User: What surface does this antibody Fv cover on its target, a DUF2442 domain-containing protein from Gammaproteobacteria?

Target: MKLKCFEHLEGYRFMLTFENGEIKQADLQELIGAYVAPDALSTARINPEWECLEFNDGMVDIEPKTLYRYATAAESRQAA

Starting design: VH: EVQLVESGGGLVQPGGSLRLSCAASGFTFSDYGMVWVRQAPGKGLEWVAFILQSSFLIYYADTMKGRFTISRDNSKNTLYLQMNSLRAEDTAVYYCTRDIVPSPHFDVWGQGTLVTVSS VL: DIQMTQSPSSLSASVGDRVTITCSASSSVRYVYWYQQKPGKSPKPWIYRTSSLQSGVPSRFSGSGSGTDFTLTISSLQPEDFATYYCQHGYLDTVTFGQGTKVEIK

Co-folded model of the target and the binder:
């Protein structure tokens, strides 16, 4: 499940649009917070080859399936 | 230094239960995902279970699903594996390891604790 | 799910030899991870993100590959390199190790 586009919201929160058309909002702090400081969040981009979300010129990247599974779980947590 | 120490292994009969513990030190335990990996004697490595920092996400290998429960207590810097309905094929050394989330990068390993399931 | 197949399962080589271990994924992956394990010891992280050496790993080790085919290479085998090497890939909810490659002294 590849990432199509994203929007950085506040803090570590992102709006994520996946290739299947699903849109999910997730706080990424548990995935990247130990390695991406708040001032480095502006380095977020989609890698053109792997279509993954990455930071710091690819030094921190999130595999698309990992991102999708995490964001799906985060959505269910908020709904509960 | 950064350290993981497993305990609670031993000899148990089929159908029995054991609880493994993994004590963490030298790092901020609550900042990391944790994993159990096992290795049967003379065999390769097998992933058992994963738990996220907050325990929000928990995943198991299909073969352990329903029998094993991973948990953590961040206030005690301890990871647990509750193993129930043990079978001979569960005989292995059980390692706890630190997961560099979001990557499946296991960068710190304990020395392991042996679980033997035998009549 | 992605399966990781290592080749060879074992090899014998002399000190000073160049040794190459391969890891094949059942479908394309971005990165693989390698671990070294000596008998009676826990695995050690060895190579991460395909080609980056873990701290303390000698420079005679290298990792490379892309797509489905990945390699660990030892440019000049040393006595302390005799071990089993595992490749690995996965996601949060599933992790797969190769079956291991045992490197022995000839």
């Amino acid at each position: 499940m590849k990432l199509k586009c994203f929007e950085h919201l506040e803090g570590y929160r992102f709006m994520l649009t996946f290739e299947n058309g699903e849109i999910k909002q997730a706080d990424l702090q548990e995935l990247i917070g130990a390695y991406v400081a708040p001032d480095a969040l502006s380095t977020a981009r989609i890698n053109p080859e792997w279509e993954c979300l990455e930071f710091n010129d690819g030094m921190v990247d999130i595999e698309p399936k990992t991102l999708y599974r995490y964001a799906t779980a985060a959505e269910s947590r908020q709904a509960a | 230094e950064v350290q993981l120490v497993e305990s609670g292994g031993g000899l148990v009969q089929p159908g029995g239960s054991l609880r493994l513990s993994c004590a963490a030190s030298g790092f901020t335990f609550s900042d990391y995902g944790m994993v159990w990996v096992r290795q049967a004697p003379g065999k390769g490595l097998e992933w058992v279970a994963f738990i996220l920092q907050s325990s929000f996400l928990i995943y198991y290998a299909d073969t352990m699903k329903g029998r094993f429960t991973i948990s953590r207590d961040n206030s005690k810097n301890t990871l647990y594996l509750q193993m129930n309905s043990l079978r001979a094929e569960d005989t292995a050394v059980y390692y706890c390891t630190r997961d560099i989330v979001p990557s499946p990068h296991f960068d710190v390993w304990g020395q392991g604790t042996l679980v033997t399931v035998s009549s | 799910d992605i399966q990781m197949t290592q080749s060879p399962s074992s090899l014998s080589a002399s000190v000073g030899d160049r040794v190459t271990i391969t890891c094949s994924a059942s479908s394309s992956v971005r990165y693989v991870y390698w671990y070294q394990q000596k008998p009676g010891k826990s695995p050690k992280p060895w190579i991460y993100r395909t080609s980056s050496l873990q701290s303390g790993v000698p420079s005679r080790f290298s990792g490379s590959g892309s797509g489905t085919d990945f390699t660990l290479t030892i440019s000049s085998l040393q006595p302390e390199d005799f071990a089993t090497y595992y490749c690995q890939h996965g996601y949060l909810d599933t992790v797969t190790f190769g079956q291991g490659t045992k490197v022995e002294i000839k």

Advisor: It covers a helical face, including target E30, L31 and a stretch from K65 to R77, plus neighbouring strands and loops carrying Y35, W50 and D61. Numbering is sequential along each chain. All structures and binding effects here are computed from a model of the interface, not measured.

User: What does heavy-chain F56W/D99R/I100L do?

Advisor: Predicted binding is improved, making this the running best. In heavy-chain CDR-H2, W56 keeps phenylalanine's contacts with target A73, A74 and R77, reaches Y70, and hydrogen-bonds to E30, plausibly through its indole NH. In CDR-H3, position 99 has no stable contact either way, and L100 only grazes target Y35, where isoleucine packs. Tryptophan is the likeliest contributor, but it is not isolated.

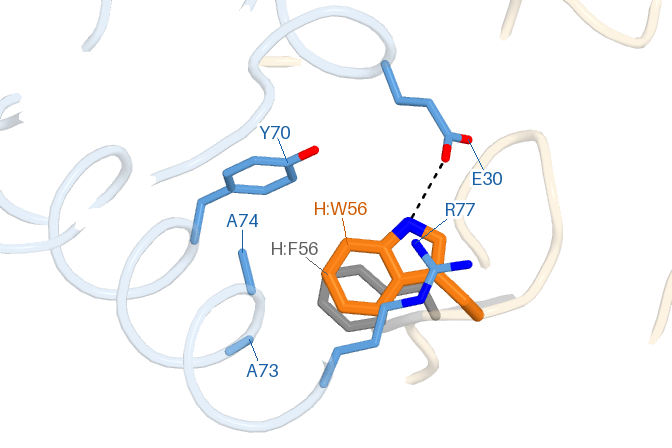
Heavy-chain F56W near target E30, Y70, A73, A74 and R77, with the old side chain gray, the new orange and the target blue. These views use one predicted model apiece and draw its polar contacts as dashes; some don't hold up in repeat predictions, and the text doesn't count them.

User: And light-chain Y91I?

Advisor: It scores above the running best and is carried forward. This CDR-L3 residue gives up target E63 but still touches K65 and R69. Neighbouring light-chain L92 gains packing on target R69 and a backbone hydrogen bond to T66. Although hydrogen bonds to target Y35 and E63 disappear elsewhere, the smaller side chain may let the loop settle better.

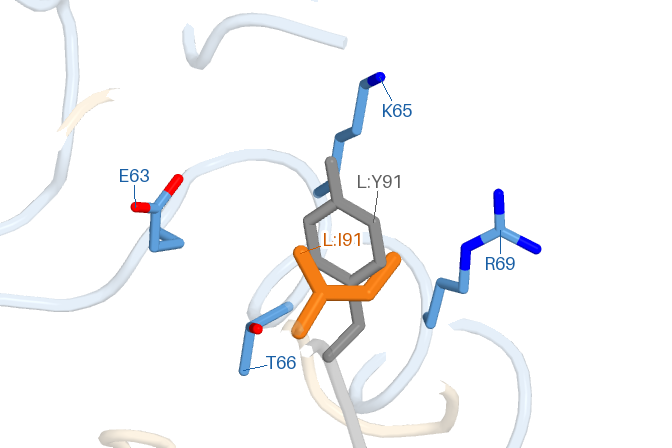
Light-chain Y91I with target E63, K65, T66 and R69.

User: What about heavy-chain W56E?

Advisor: Predicted binding is sharply reduced. Glutamate forms a salt bridge with target R77 but loses Y70, A73, A74 and the hydrogen bond to E30. An ion pair apparently cannot replace a broad ring lying against the helix.

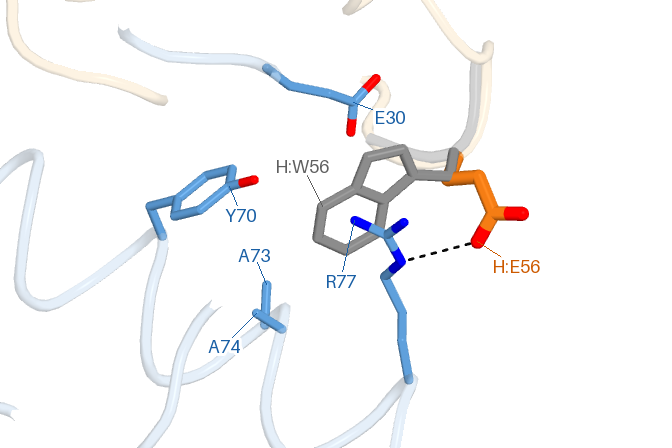
Heavy-chain W56E with target E30, Y70, A73, A74 and R77.

User: How does heavy-chain L52K/S54R fare?

Advisor: It is strongly disfavored by the calculation. In the running best, heavy-chain L52 packs against target E30 and S54 hydrogen-bonds to it. Positive charges might seem to suit a glutamate, but the mutant cannot be placed reliably, so its contacts are unknown. The long side chains may crowd this spot.

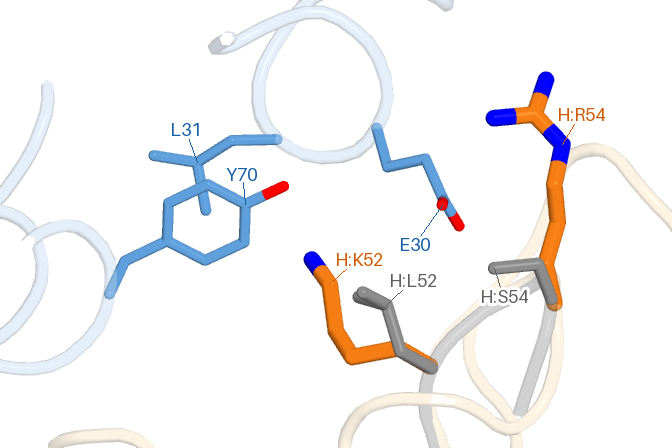
Heavy-chain L52K/S54R laid onto the earlier design's pose, with target E30, L31 and Y70.

User: Heavy-chain D31S?

Advisor: Predicted binding is essentially unchanged, so it is not kept. Either residue at this CDR-H1 position only brushes target A34, suggesting the charge matters little.

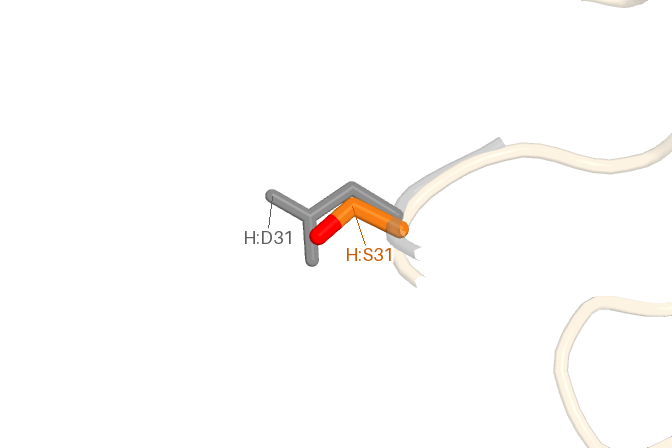
Heavy-chain D31S, with no target residue close enough to draw.

User: And heavy-chain F106L?

Advisor: It is predicted to be neutral, and the running best stands. Neither side chain in this CDR-H3 position contacts the target consistently. Heavy-chain V101 regains a backbone hydrogen bond to target Y35, without evident benefit.

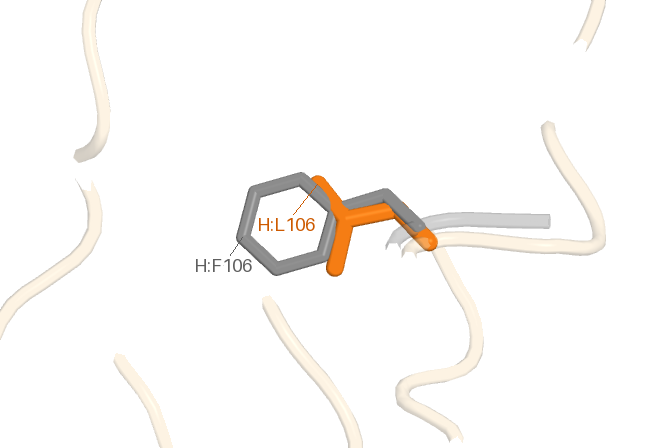
Heavy-chain F106L, with no target residue close enough to draw.

User: What happens with heavy-chain G33A/V101L?

Advisor: The pair is favored by the calculation and joins the running best. Heavy-chain 33, in CDR-H1, stays off the target, while L101 packs on target L31 as valine does. Heavy-chain L52 gains target Y70 and P102 gains V60, though L57 loses A73. The nonpolar surfaces may fit more snugly, but either substitution could be responsible.

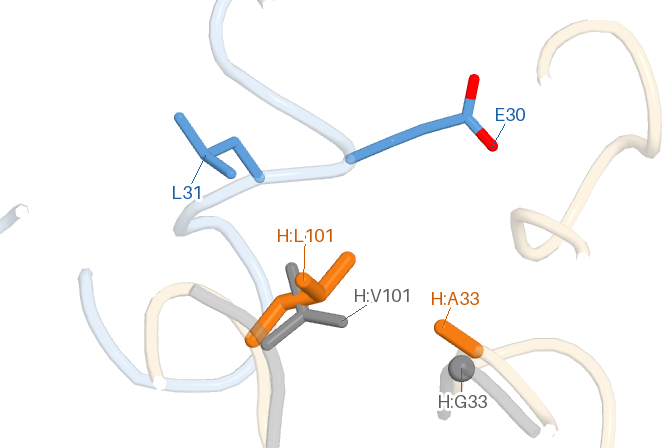
Heavy-chain G33A/V101L with target E30 and L31.

User: What about heavy-chain L57K with light-chain R30W?

Advisor: This mutant scores far below the running best. In light-chain CDR-L1, tryptophan keeps target W50 and adds C52, E63 and P64, but forfeits arginine's salt bridge to D61. Heavy-chain 57 moves from target Y70 to A73, and heavy-chain L52 loses E30 and Y70. The new packing seemingly cannot offset these losses.

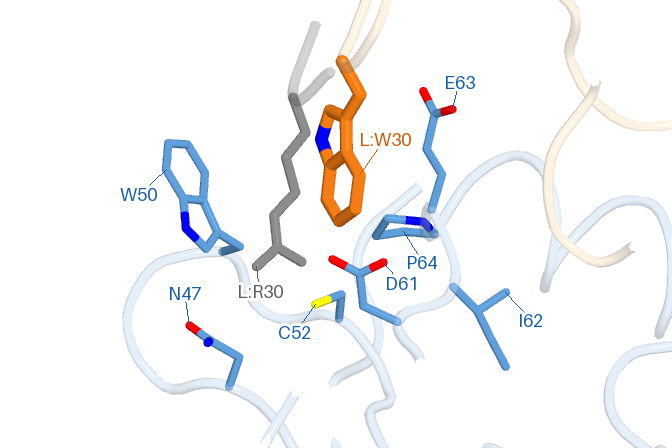
Light-chain R30W with target N47, W50, C52, D61, I62, E63 and P64.

User: Heavy-chain A33G/W56F with light-chain V95A?

Advisor: Predicted binding is greatly reduced. Heavy-chain 33 and light-chain 95 have no stable target contacts before or after, so any effect from them is probably indirect. Heavy-chain F56 loses target Y70 and the E30 hydrogen bond, and L52 also loses Y70, despite some gains elsewhere.

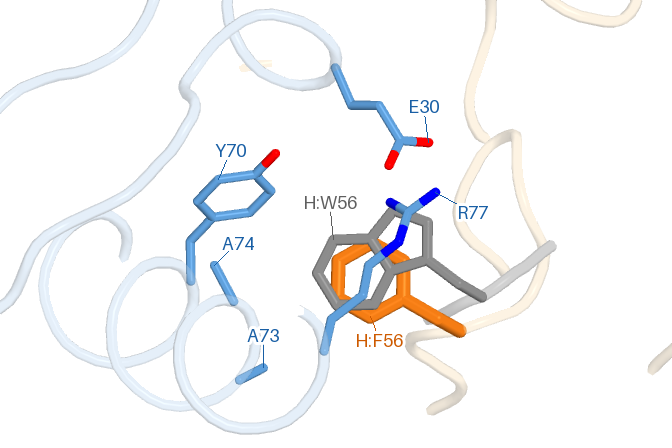
Heavy-chain W56F with target E30, Y70, A73, A74 and R77.

User: And heavy-chain W56F/L101V?

Advisor: It is predicted to be deleterious, though less severely. Heavy-chain V101 still packs on target L31, but F56 again lacks E30 and Y70, and L52 leaves Y70. This fits a preference for tryptophan without isolating it.

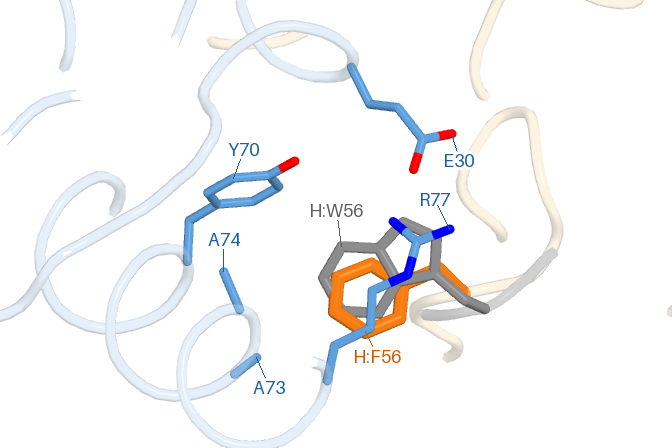
Heavy-chain W56F beside target E30, Y70, A73, A74 and R77.

User: What does light-chain L92S do?

Advisor: The calculation strongly disfavors it. Serine keeps target T66, including the backbone hydrogen bond, but loses leucine's packing on R69 and Y70. Light-chain Y31 also lets go of target D61. Leucine's nonpolar bulk probably steadies the light chain against the helix.

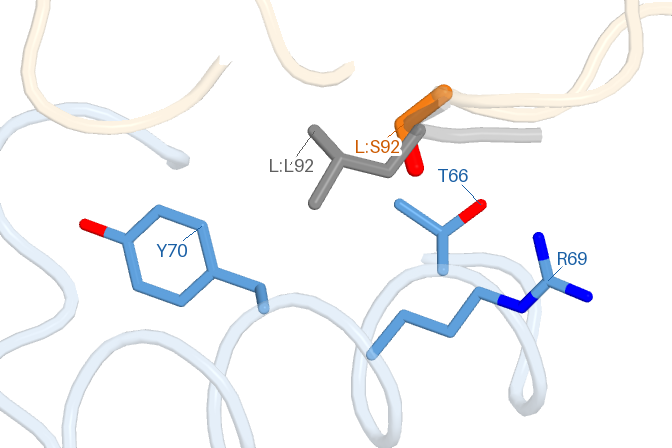
Light-chain L92S with target T66, R69 and Y70.

User: Light-chain R49S/I91P?

Advisor: It scores far below the running best. In CDR-L2, serine loses arginine's salt bridge to target D61 and its hydrogen bonds to the G58 and M59 backbone. Light-chain P91 keeps target K65 and adds R69, but the binder shifts position. Either the lost polar anchor or proline's constrained backbone could explain this.

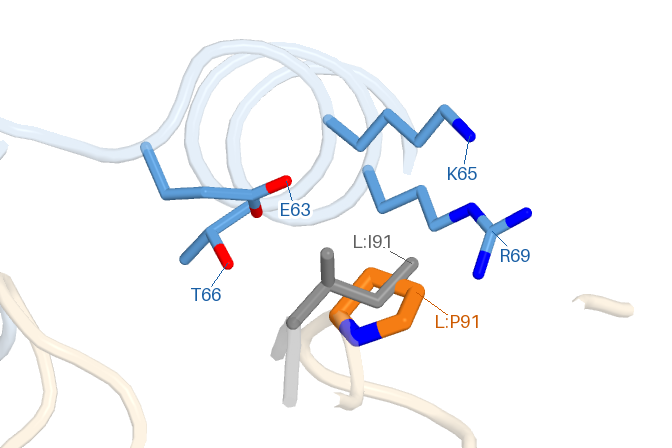
Light-chain I91P with target E63, K65, T66 and R69.

User: How about heavy-chain W56F/L100I with light-chain I91D?

Advisor: Predicted binding is heavily reduced. Light-chain D91 adds a salt bridge to target K65, and heavy-chain 100 packs on Y35 either way. Heavy-chain F56 once more loses target E30 and Y70. The salt bridge does not rescue the combination, though its own effect is unclear.

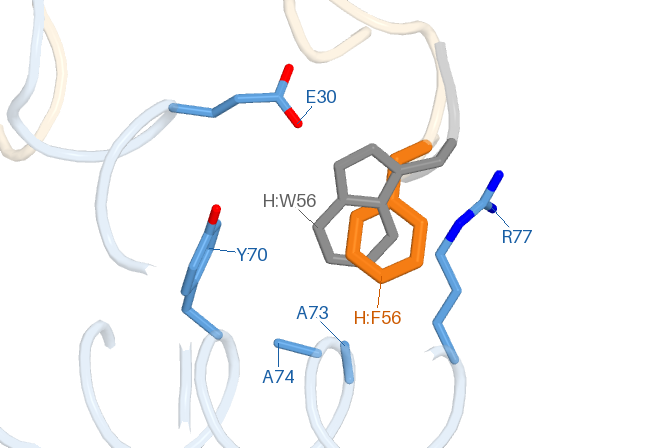
Heavy-chain W56F among target E30, Y70, A73, A74 and R77.

User: Heavy-chain Y32I?

Advisor: It scores about level with the running best and is not adopted. This CDR-H1 tyrosine only skims target Y35, so isoleucine's lack of contact apparently costs little.

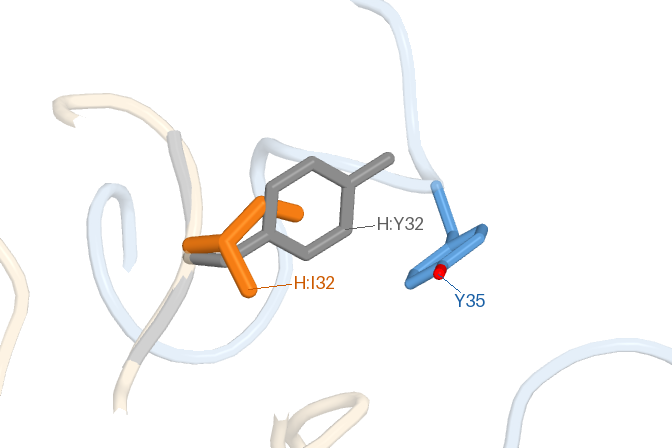
Heavy-chain Y32I with target Y35.

User: And heavy-chain L52V with light-chain L92A?

Advisor: The pair is predicted to be highly deleterious. Heavy-chain V52 loses target Y70 and hardly reaches E30. Light-chain A92 loses target R69, Y70 and the backbone hydrogen bond, only grazing T66. Both side chains look too short, and light-chain Y31 releases target D61, as with L92S.

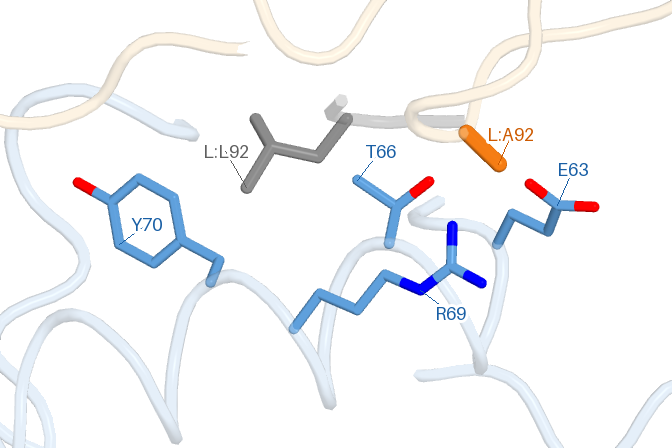
Light-chain L92A with target E63, T66, R69 and Y70.

User: What about heavy-chain Y59R?

Advisor: Predicted binding is reduced. This CDR-H2 tyrosine lightly touches target R69 and A73, and arginine brushes only A73. Such faint contacts explain little, though repulsion from target R69 is possible.

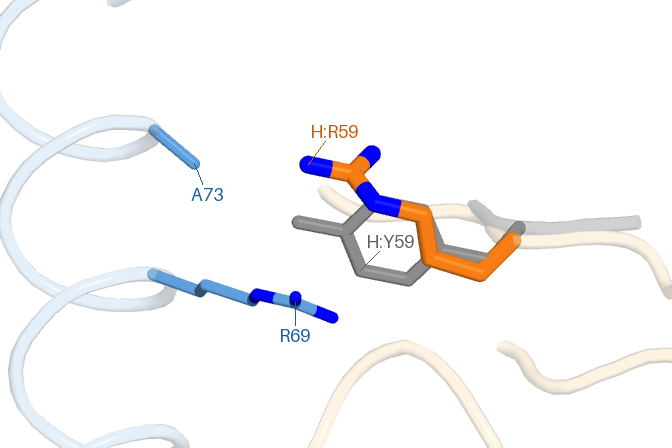
Heavy-chain Y59R with target R69 and A73.

User: Heavy-chain Y32F/L101F with light-chain I91V?

Advisor: It is strongly disfavored by the calculation. Heavy-chain F32 loses a faint contact with target Y35, and light-chain V91 keeps K65. Heavy-chain F101 retains target L31, adding Y70 and a backbone hydrogen bond to Y35. However, heavy-chain L52, L100 and P102 lose target Y70, Y35 and V60 respectively, so the ring may displace its neighbours.

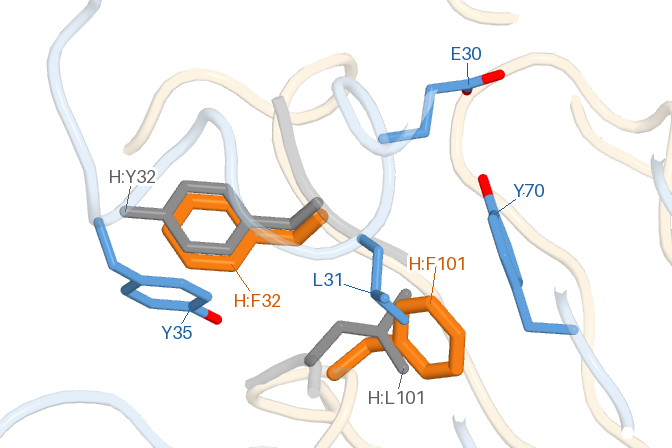
Heavy-chain Y32F/L101F with target E30, L31, Y35 and Y70.

User: Which design comes out best overall?

Advisor: The one with heavy-chain G33A/F56W/D99R/I100L/V101L and light-chain Y91I. Its predicted binding is greatly improved over the start, and its interface is modelled confidently.

Final design: VH: EVQLVESGGGLVQPGGSLRLSCAASGFTFSDYAMVWVRQAPGKGLEWVAFILQSSWLIYYADTMKGRFTISRDNSKNTLYLQMNSLRAEDTAVYYCTRRLLPSPHFDVWGQGTLVTVSS VL: DIQMTQSPSSLSASVGDRVTITCSASSSVRYVYWYQQKPGKSPKPWIYRTSSLQSGVPSRFSGSGSGTDFTLTISSLQPEDFATYYCQHGILDTVTFGQGTKVEIK

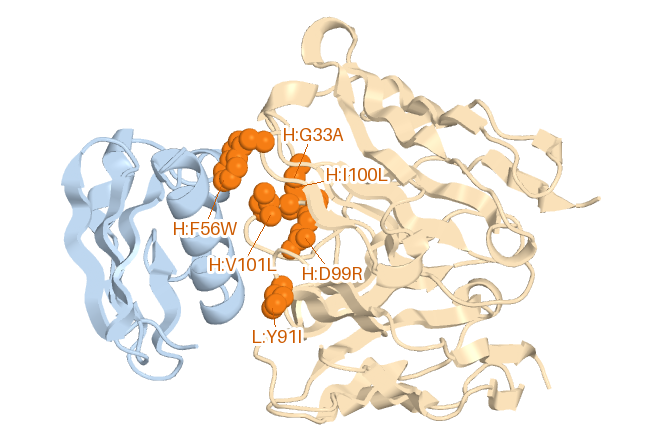
The final complex, with the target pale blue, the binder pale orange and side chains that differ from the start as orange spheres.

User: So what does this target want from a binder?

Advisor: The predictions favor nonpolar packing around target Y70, flanked by polar anchors. On the heavy chain, that means tryptophan at 56, spanning the helix and hydrogen-bonding to target E30, with leucines at 52 and 57. Heavy-chain Q53 and S54 also hydrogen-bond to target E30, while L100, L101 and P102 cover Y35, L31, V60 and I62.

On the light chain, they favor leucine at 92 and isoleucine over tyrosine at 91. Light-chain R30, Y31 and R49 converge on target D61, and D93 pairs with target R69.

Heavy-chain 31, 32 and 106 tolerate the single substitutions tried. Avoid shrinking heavy-chain 56 or light-chain 92, trading packing for charge, or placing arginine at heavy-chain 59. Removing the arginines facing target D61 or putting a ring at heavy-chain 101 also looks risky, although that evidence comes only from combined substitutions.